# Redesigning a minibinder against SsrA-binding protein

The target is SsrA-binding protein from Planctomycetota: MAKSSEQPVRGPRIANRKARHDYDIVEVVECGLELVGTEVKSLRAGQAKIDEAYARVRGGEVFLVGATISPYPQAAEAMQHDPTRDRRLLLHRRQIAQLESHVKQKGKTLIPLAVYFKNGWAKCEIGVAVGKKQHDKRQDLRTRDHQREIAREMRRRNR

The starting minibinder is: NVDLEYARELYERFSRANNGKDPALMEEFERKLAEFEEADEEGDEDRAYDLAMEMLNMVMEAEAQ

Predicted structure:
């Protein structure tokens, strides 16, 4: 436990910075991220992008689609990975069922929030995302005025 | 989505990457696979998942060599 201070860093945390700007994240699930060896090296060097990626549920499995992990230049040519290949996410069965249920709901999508190493294991946080309406970003003024009177409009409070 | 079929896929990947280089590590992997099989048969999904993650990590480390 005290010896962890002498260990190499576990690698950077690669965040999808646009995700929380563009979406309301209603649930987060941490998944195992299945990599191949050259991808591990590139990811530890921080050479990945997930800003345009998403997750797809298919056939009882979940895949990370559209994430880019750069080639690792020192790897043998035969060991090179496809930078944009689909990557399997490892989840408990109950978590897969939850995500599948969410994506069947209109307006919900699955997006990666971050990729990182945890205790040496590659992990990916998947967020269940609902698109923000752009007027939410402009609503501060209007909402303040109306929320006082329409606060009970939140009669949705009783729903 | 971690089932016996997936665990055996990991075994094949590990065996290929390790390729006889480290017999002790191969034995460790085989012990984890046997534990996975037991957990899977017992329906212990949490233990099976943890074992699958451990095996996957061993595969990725071996492939990164």
């Amino acid at each position: 436990m005290a010896k962890s201070s002498e260990q190499p860093v576990r690698g950077p945390r690669i965040a999808n910075r646009k995700a929380r700007h563009d979406y309301d994240i209603v649930e987060v699930v941490e998944c195992g991220l299945e990599l191949v060896g050259t991808e591990v090296k590139s990811l530890r060097a921080g050479q990945a992008k997930i800003d345009e990626a998403y997750a797809r549920v298919r056939g009882g499995e979940v895949f990370l689609v559209g994430a880019t992990i750069s080639p690792y230049p020192q790897a043998a040519e035969a060991m090179q990975h496809d930078p944009t290949r689909d990557r399997r996410l490892l989840l408990h069965r109950r978590q897969i069922a939850q995500l599948e249920s969410h994506v069947k709901q209109k307006g919900k999508t699955l997006i990666p929030l971050a990729v990182y190493f945890k205790n040496g294991w590659a992990k990916c946080e998947i967020g269940v995302a609902v698109g923000k309406k752009q007027h939410d970003k402009r609503q501060d003024l209007r909402t303040r005025d109306h929320q006082r009177e329409i606060a009970r409009e939140m009669r949705r409070r009783n729903r | 989505n971690v089932d016996l079929e997936y665990a055996r896929e990991l075994y094949e990947r590990f065996s290929r990457a390790n390729n006889g280089k480290d017999p002790a590590l191969m034995e460790e992997f085989e012990r984890k696979l046997a534990e996975f099989e037991e957990a899977d048969e017992e329906g212990d999904e949490d233990r099976a998942y943890d074992l699958a993650m451990e095996m996957l990590n061993m595969v990725m480390e071996a492939e990164a060599q």

Every structure and binding outcome here comes from prediction rather than experiment.

## Glu45→Asp + Met58→Leu + Met60→Thr

In the binder's third helix, Glu45 forms a salt bridge with target Arg93, Met58 has no steady partner, and Met60 lies against target Leu35 and Val40. Predicted affinity increases, and this variant becomes the parent.

Asp45 keeps the bridge, Leu58 stays clear, and Thr60 meets target Val36 and Val40. Binder Asp50 gains contact with target Trp121, while Ala64 loses its hydrogen bond to target Lys41. Compact threonine may fit better, though no change is isolated.

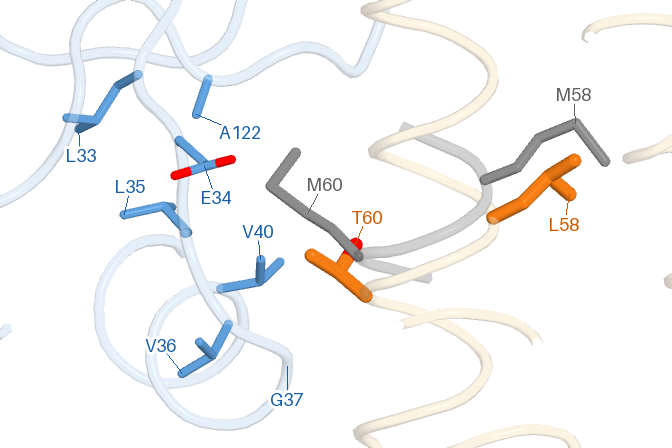
Met60→Thr and Met58→Leu near target Leu35, Val36 and Val40, with old side chains gray, new ones orange and target residues blue. Only one of the repeated predictions is pictured each time, with dashes for its possible hydrogen bonds; the text goes by what most predictions agree on, which may be fewer bonds.

## Asn1→Asp + Met53→Phe + Leu56→Met

Asn1 touches target Glu61 and Ile96 and hydrogen-bonds to the Leu89 and Leu91 backbone. Met53 covers target Gly32, Leu90 and Trp121, and Leu56 rests against Glu34. The variant is predicted to bind far more weakly.

Asp1 pairs with target Arg93 instead, Phe53 adds Lys123, and Met56 adds Leu90. Binder Val2 and Asp50 lose their contacts. Giving up the backbone bonds may outweigh the additions.

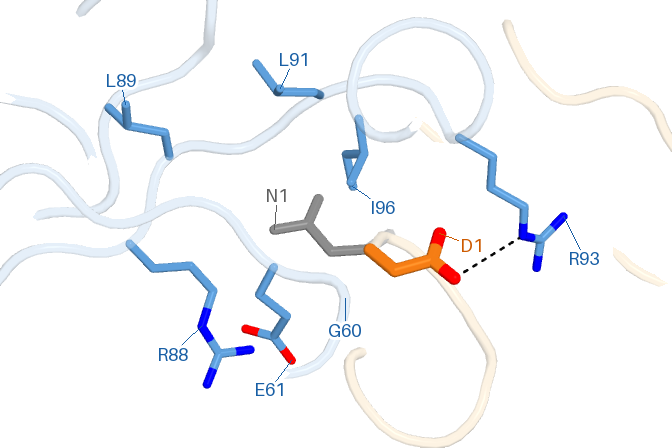
Asn1→Asp near target Leu89, Leu91 and Arg93.

## Asn1→Arg + Val2→Asp + Arg13→Asn

Beside Asn1, Val2 touches target Leu90. Arg13, in the first helix, bridges to target Glu34 and hydrogen-bonds to the Leu35 backbone. This combination is expected to reduce affinity sharply.

No reliable binding geometry emerges. Asparagine lacks arginine's reach and charge, and aspartate probably suits a leucine neighbor poorly.

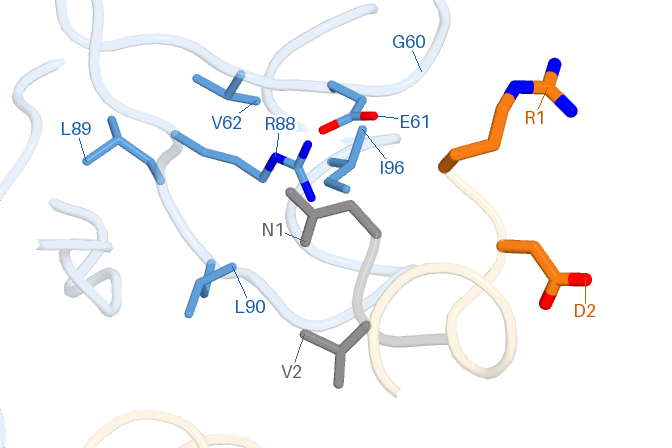
Asn1→Arg and Val2→Asp, overlaid on the parent's pose, near target Glu61 and Leu90.

## Tyr6→His + Glu9→Asp + Leu56→Lys

Tyr6 hydrogen-bonds to target Glu34 and lies across Arg88 and Leu90. Glu9 pairs with that arginine, and Leu56 flanks the glutamate. By the score, the variant is far inferior.

Its placement is uncertain. The shorter side chains may fall short, and Lys56 brings charge close to hydrophobic target Leu90.

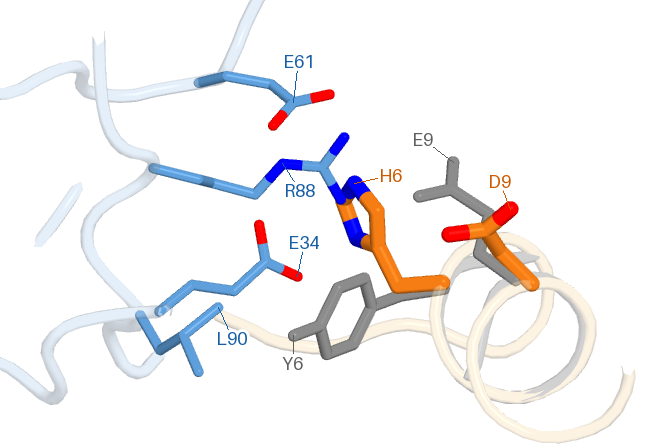
Tyr6→His and Glu9→Asp, overlaid on the parent's pose, near target Glu34 and Arg88.

## Asp40→Val + Glu63→Val + Ala64→Gly

Asp40, in the second helix, has no lasting target contact. Glu63 hydrogen-bonds to the backbone of target Gly37, which Ala64 also touches. Predicted affinity decreases steeply.

The binder is not convincingly docked. Valine's side chain cannot hydrogen-bond, and glycine may fray the helix end.

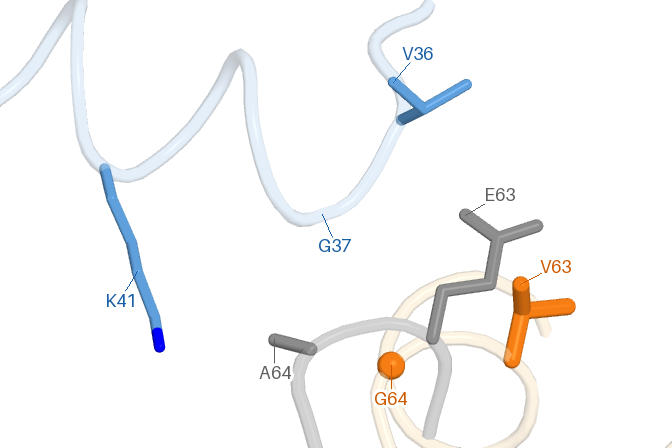
Ala64→Gly and Glu63→Val near target Gly37 and Lys41.

## Leu10→Lys + Arg13→Tyr + Leu56→His

All surround target Glu34: Leu10 grazes it, Arg13 pairs with it, and Leu56 leans on it. Much weaker binding is predicted.

The complex is poorly defined. Lys10 apparently cannot substitute for the arginine, and replacing the leucines with polar residues may loosen the binder's own packing.

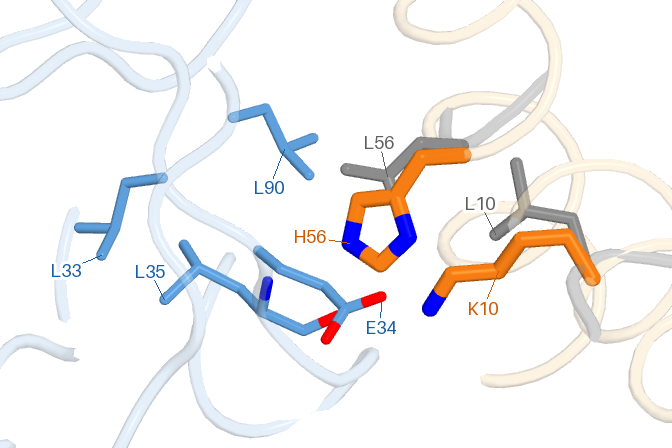
Leu56→His and Leu10→Lys, overlaid on the parent's pose, near target Glu34 and Leu90.

## Asn1→Ser + Leu56→Trp + Asn57→Thr

Asn1 bonds to the target backbone at Leu89 and Leu91, Leu56 meets Glu34, and Asn57 hydrogen-bonds to the Gly120 backbone. These changes are expected to reduce affinity greatly.

No clear arrangement results. Tryptophan may crowd the interface, while the short hydroxyl side chains may miss the asparagines' partners.

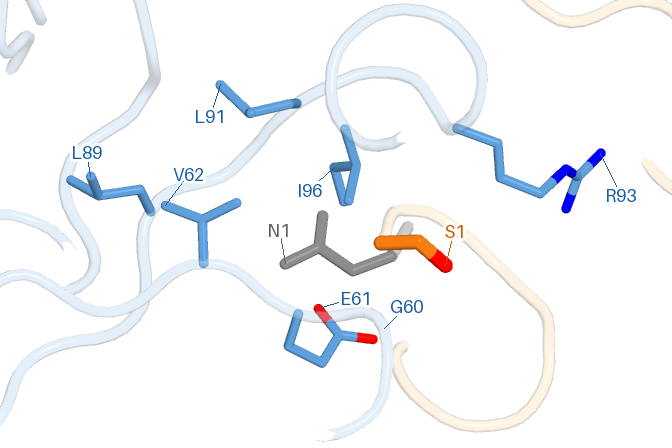
Asn1→Ser near target Glu61, Leu89 and Leu91.

## Tyr49→Thr + Asp50→Tyr + Met53→Asn

Tyr49 lies along target Leu90, Leu91 and His92, hydrogen-bonding to the Gly32 and Leu90 backbone. Asp50 touches target Trp121, and Met53 spans Leu90 and Trp121. The result is much inferior by the score.

Docking becomes unreliable, plausibly because small polar residues leave this hydrophobic patch uncovered.

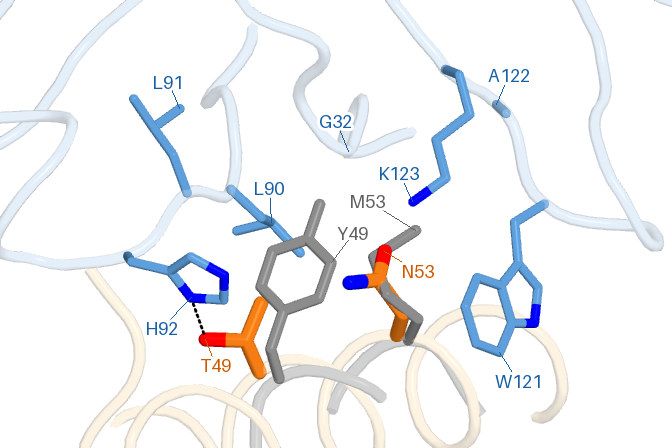
Tyr49→Thr and Met53→Asn near target Leu90, His92 and Trp121.

## Tyr6→Asn + Asp45→Ser + Glu63→Gln

Tyr6 engages target Glu34, Arg88 and Leu90, Asp45 pairs with Arg93, and Glu63 bonds to Gly37. Predicted affinity decreases substantially.

The binding mode is unresolved. Losing the aromatic ring is a likely cost, although the neutralized acids could contribute.

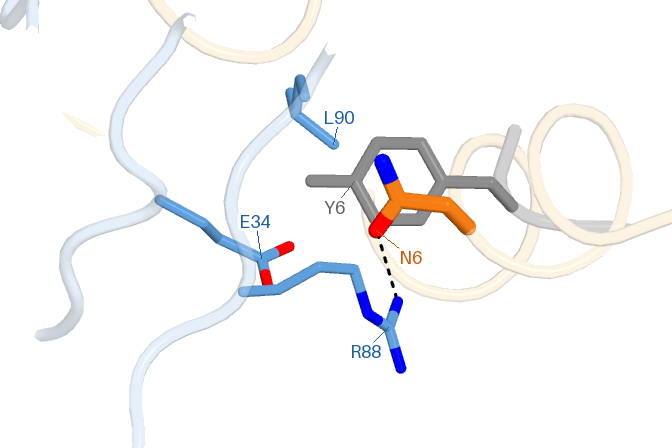
Tyr6→Asn near target Glu34, Arg88 and Leu90.

## Arg13→Lys + Leu56→Met + Gln65→Glu

Arg13 holds target Glu34 and the Leu35 backbone, Leu56 adjoins Glu34, and terminal Gln65 has no regular partner. Binding is predicted to be far weaker.

Lys13 only brushes target Glu34, while Met56 adds Leu33 and Leu90. Binder Asp45 gains a backbone bond to target His92, but Asp50, Thr60 and Glu63 lose contact with target Trp121, Val36 and Gly37, respectively. Arginine's forked guanidinium probably matters beyond its charge.

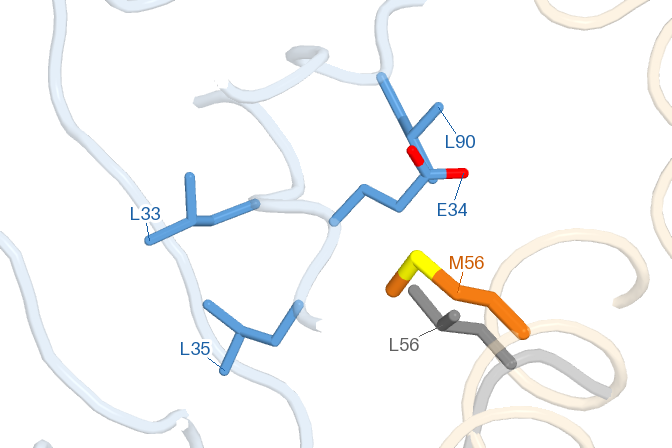
Leu56→Met near target Leu33, Glu34 and Leu90.

## Glu9→Asp + Arg13→Gly + Asn57→Ser

Glu9 and Arg13 form salt bridges with target Arg88 and Glu34, and Asn57 bonds to target Gly120. A large reduction in affinity is expected.

The binder finds no dependable position. Every side chain shrinks, and glycine both removes a bridge and probably destabilizes the first helix.

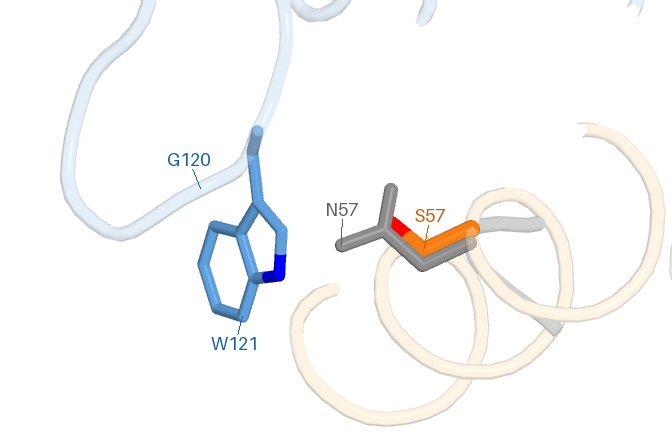
Asn57→Ser, overlaid on the parent's pose, near target Gly120 and Trp121.

## Ala52→Phe + Glu54→Gln + Thr60→Met

Ala52 makes no consistent target contact, Glu54 lies against target Trp121, and Thr60 meets Val36 and Val40. The score places this variant far below the parent.

Phe52 reaches target Leu90, Gln54 keeps Trp121, and Met60 returns to Leu35 and Val40. Binder Asn1 gains target Leu90 as Val2 loses it, and Asp50 leaves target Trp121. These shifts do not readily explain so large a loss.

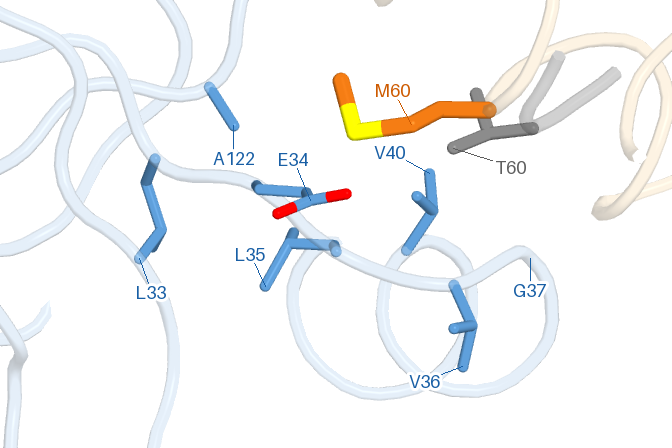
Thr60→Met near target Leu35, Val36 and Val40.

## Tyr6→Phe + Arg13→Thr + Asp46→Tyr

Tyr6 and Arg13 both bond to target Glu34, while Asp46 touches target His92 and pairs with Arg94. Predicted affinity decreases drastically.

No trustworthy complex forms. Phenylalanine lacks the hydroxyl and threonine the charge, so target Glu34 probably loses its polar partners.

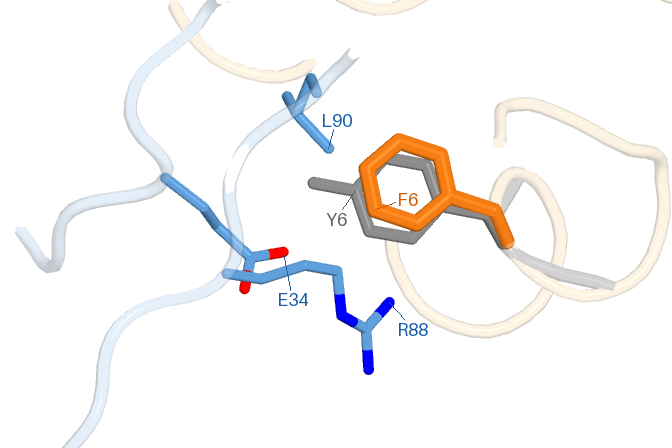
Tyr6→Phe, overlaid on the parent's pose, near target Glu34, Arg88 and Leu90.

## Asn1→Gly + Glu9→Tyr + Asp45→Thr

Asn1 bonds to the backbone of target Leu89 and Leu91, while Glu9 and Asp45 pair with target Arg88 and Arg93. The variant is predicted to bind more tightly and becomes the parent.

Gly1 hydrogen-bonds through its backbone to target Glu61 and Arg88. Tyr9 lies against target Glu34 and hydrogen-bonds to it, while Thr45 skims His92 and Arg94. Binder Asp46 gains a hydrogen bond to target His92, and Val2 releases target Leu90. Fuller enclosure of Glu34 and new terminal bonds may together repay the lost salt bridges.

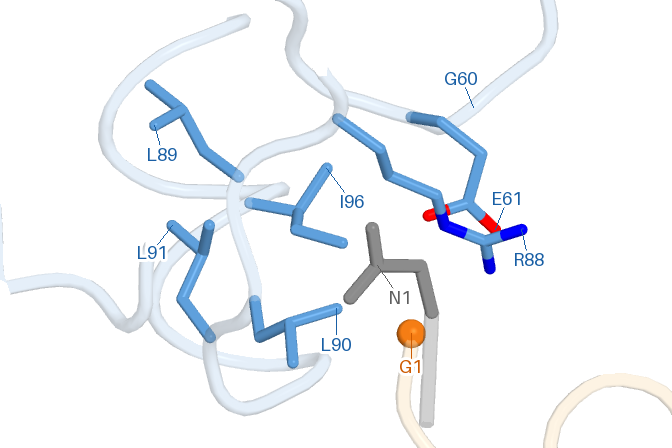
Asn1→Gly near target Glu61 and Arg88.

## Asp50→Ser + Thr60→Ala + Glu63→Arg

Asp50 touches target Trp121, Thr60 sits against Val36, Gly37 and Val40, and Glu63 bonds to the Gly37 backbone. These changes are expected to reduce affinity severely.

Placement is doubtful. Smaller residues would cover less surface, and Arg63 may be repelled by nearby target Lys41.

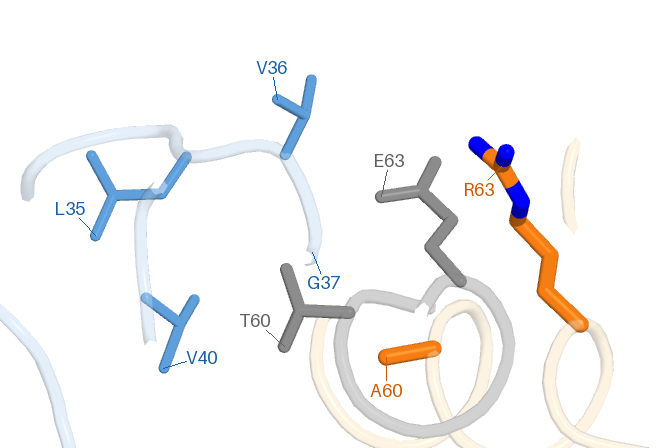
Thr60→Ala and Glu63→Arg near target Val36, Gly37 and Val40.

## Arg13→Tyr + Asp46→Ser + Glu54→Gln

Arg13 grips target Glu34 and Leu35, Asp46 hydrogen-bonds to His92, and Glu54 adjoins Trp121. The variant is greatly inferior by the score.

Its orientation is undetermined. Even with Tyr9 present, the arginine's salt bridge seems hard to spare, though the other changes may share responsibility.

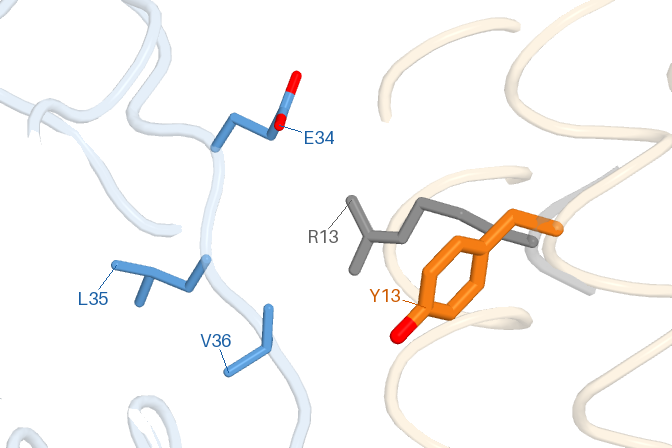
Arg13→Tyr, overlaid on the parent's pose, near target Glu34 and Leu35.

## Tyr6→Asp + Arg13→Glu + Glu63→Asp

Tyr6 and Arg13 converge on target Glu34, and Glu63 reaches the backbone of target Gly37. Far weaker binding is predicted.

No credible docking remains. Acids now face the target's glutamate, making repulsion a likely cause.

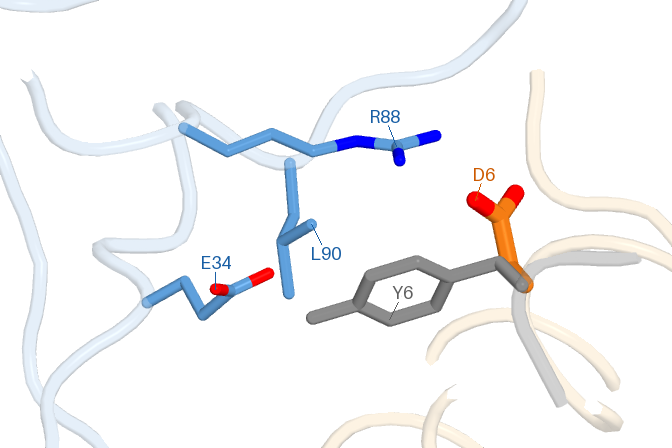
Tyr6→Asp, overlaid on the parent's pose, near target Glu34, Arg88 and Leu90.

## The final design

The best design carries Asn1→Gly + Glu9→Tyr + Glu45→Thr + Met58→Leu + Met60→Thr. Its interface is confidently modeled, and it is predicted to bind much more tightly than the start.

Its sequence is: GVDLEYARYLYERFSRANNGKDPALMEEFERKLAEFEEADEEGDTDRAYDLAMEMLNLVTEAEAQ

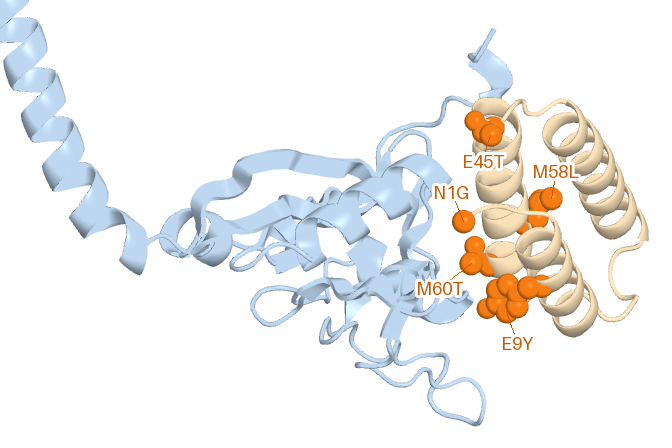
The final complex, with the target pale blue, the binder pale orange and side chains that differ from the start as orange spheres.

## What this target wants

The predictions favor surrounding target Glu34 with hydrogen-bond donors, namely binder Tyr6, Tyr9 and Arg13, with Leu56 alongside. They also favor large hydrophobic side chains, Tyr49 and Met53, over the target's Leu90 and Trp121 patch, with binder Asp50 and Glu54 flanking the tryptophan.

Toward the edges, they favor compact Thr60 and Ala64 near target Gly37, flexible Gly1 near Glu61 and Arg88, and polar Asp46, Asn57 and Glu63 bonding to target His92, Gly120 and Gly37, respectively. Salt bridges to target Arg88 and Arg93 appear expendable.

The predictions disfavor acids facing target Glu34, small polar residues over the hydrophobic patch, and replacing binder Tyr6, Arg13, Leu56 or Glu63, even conservatively. Because changes always came in groups, each single-position preference remains an inference.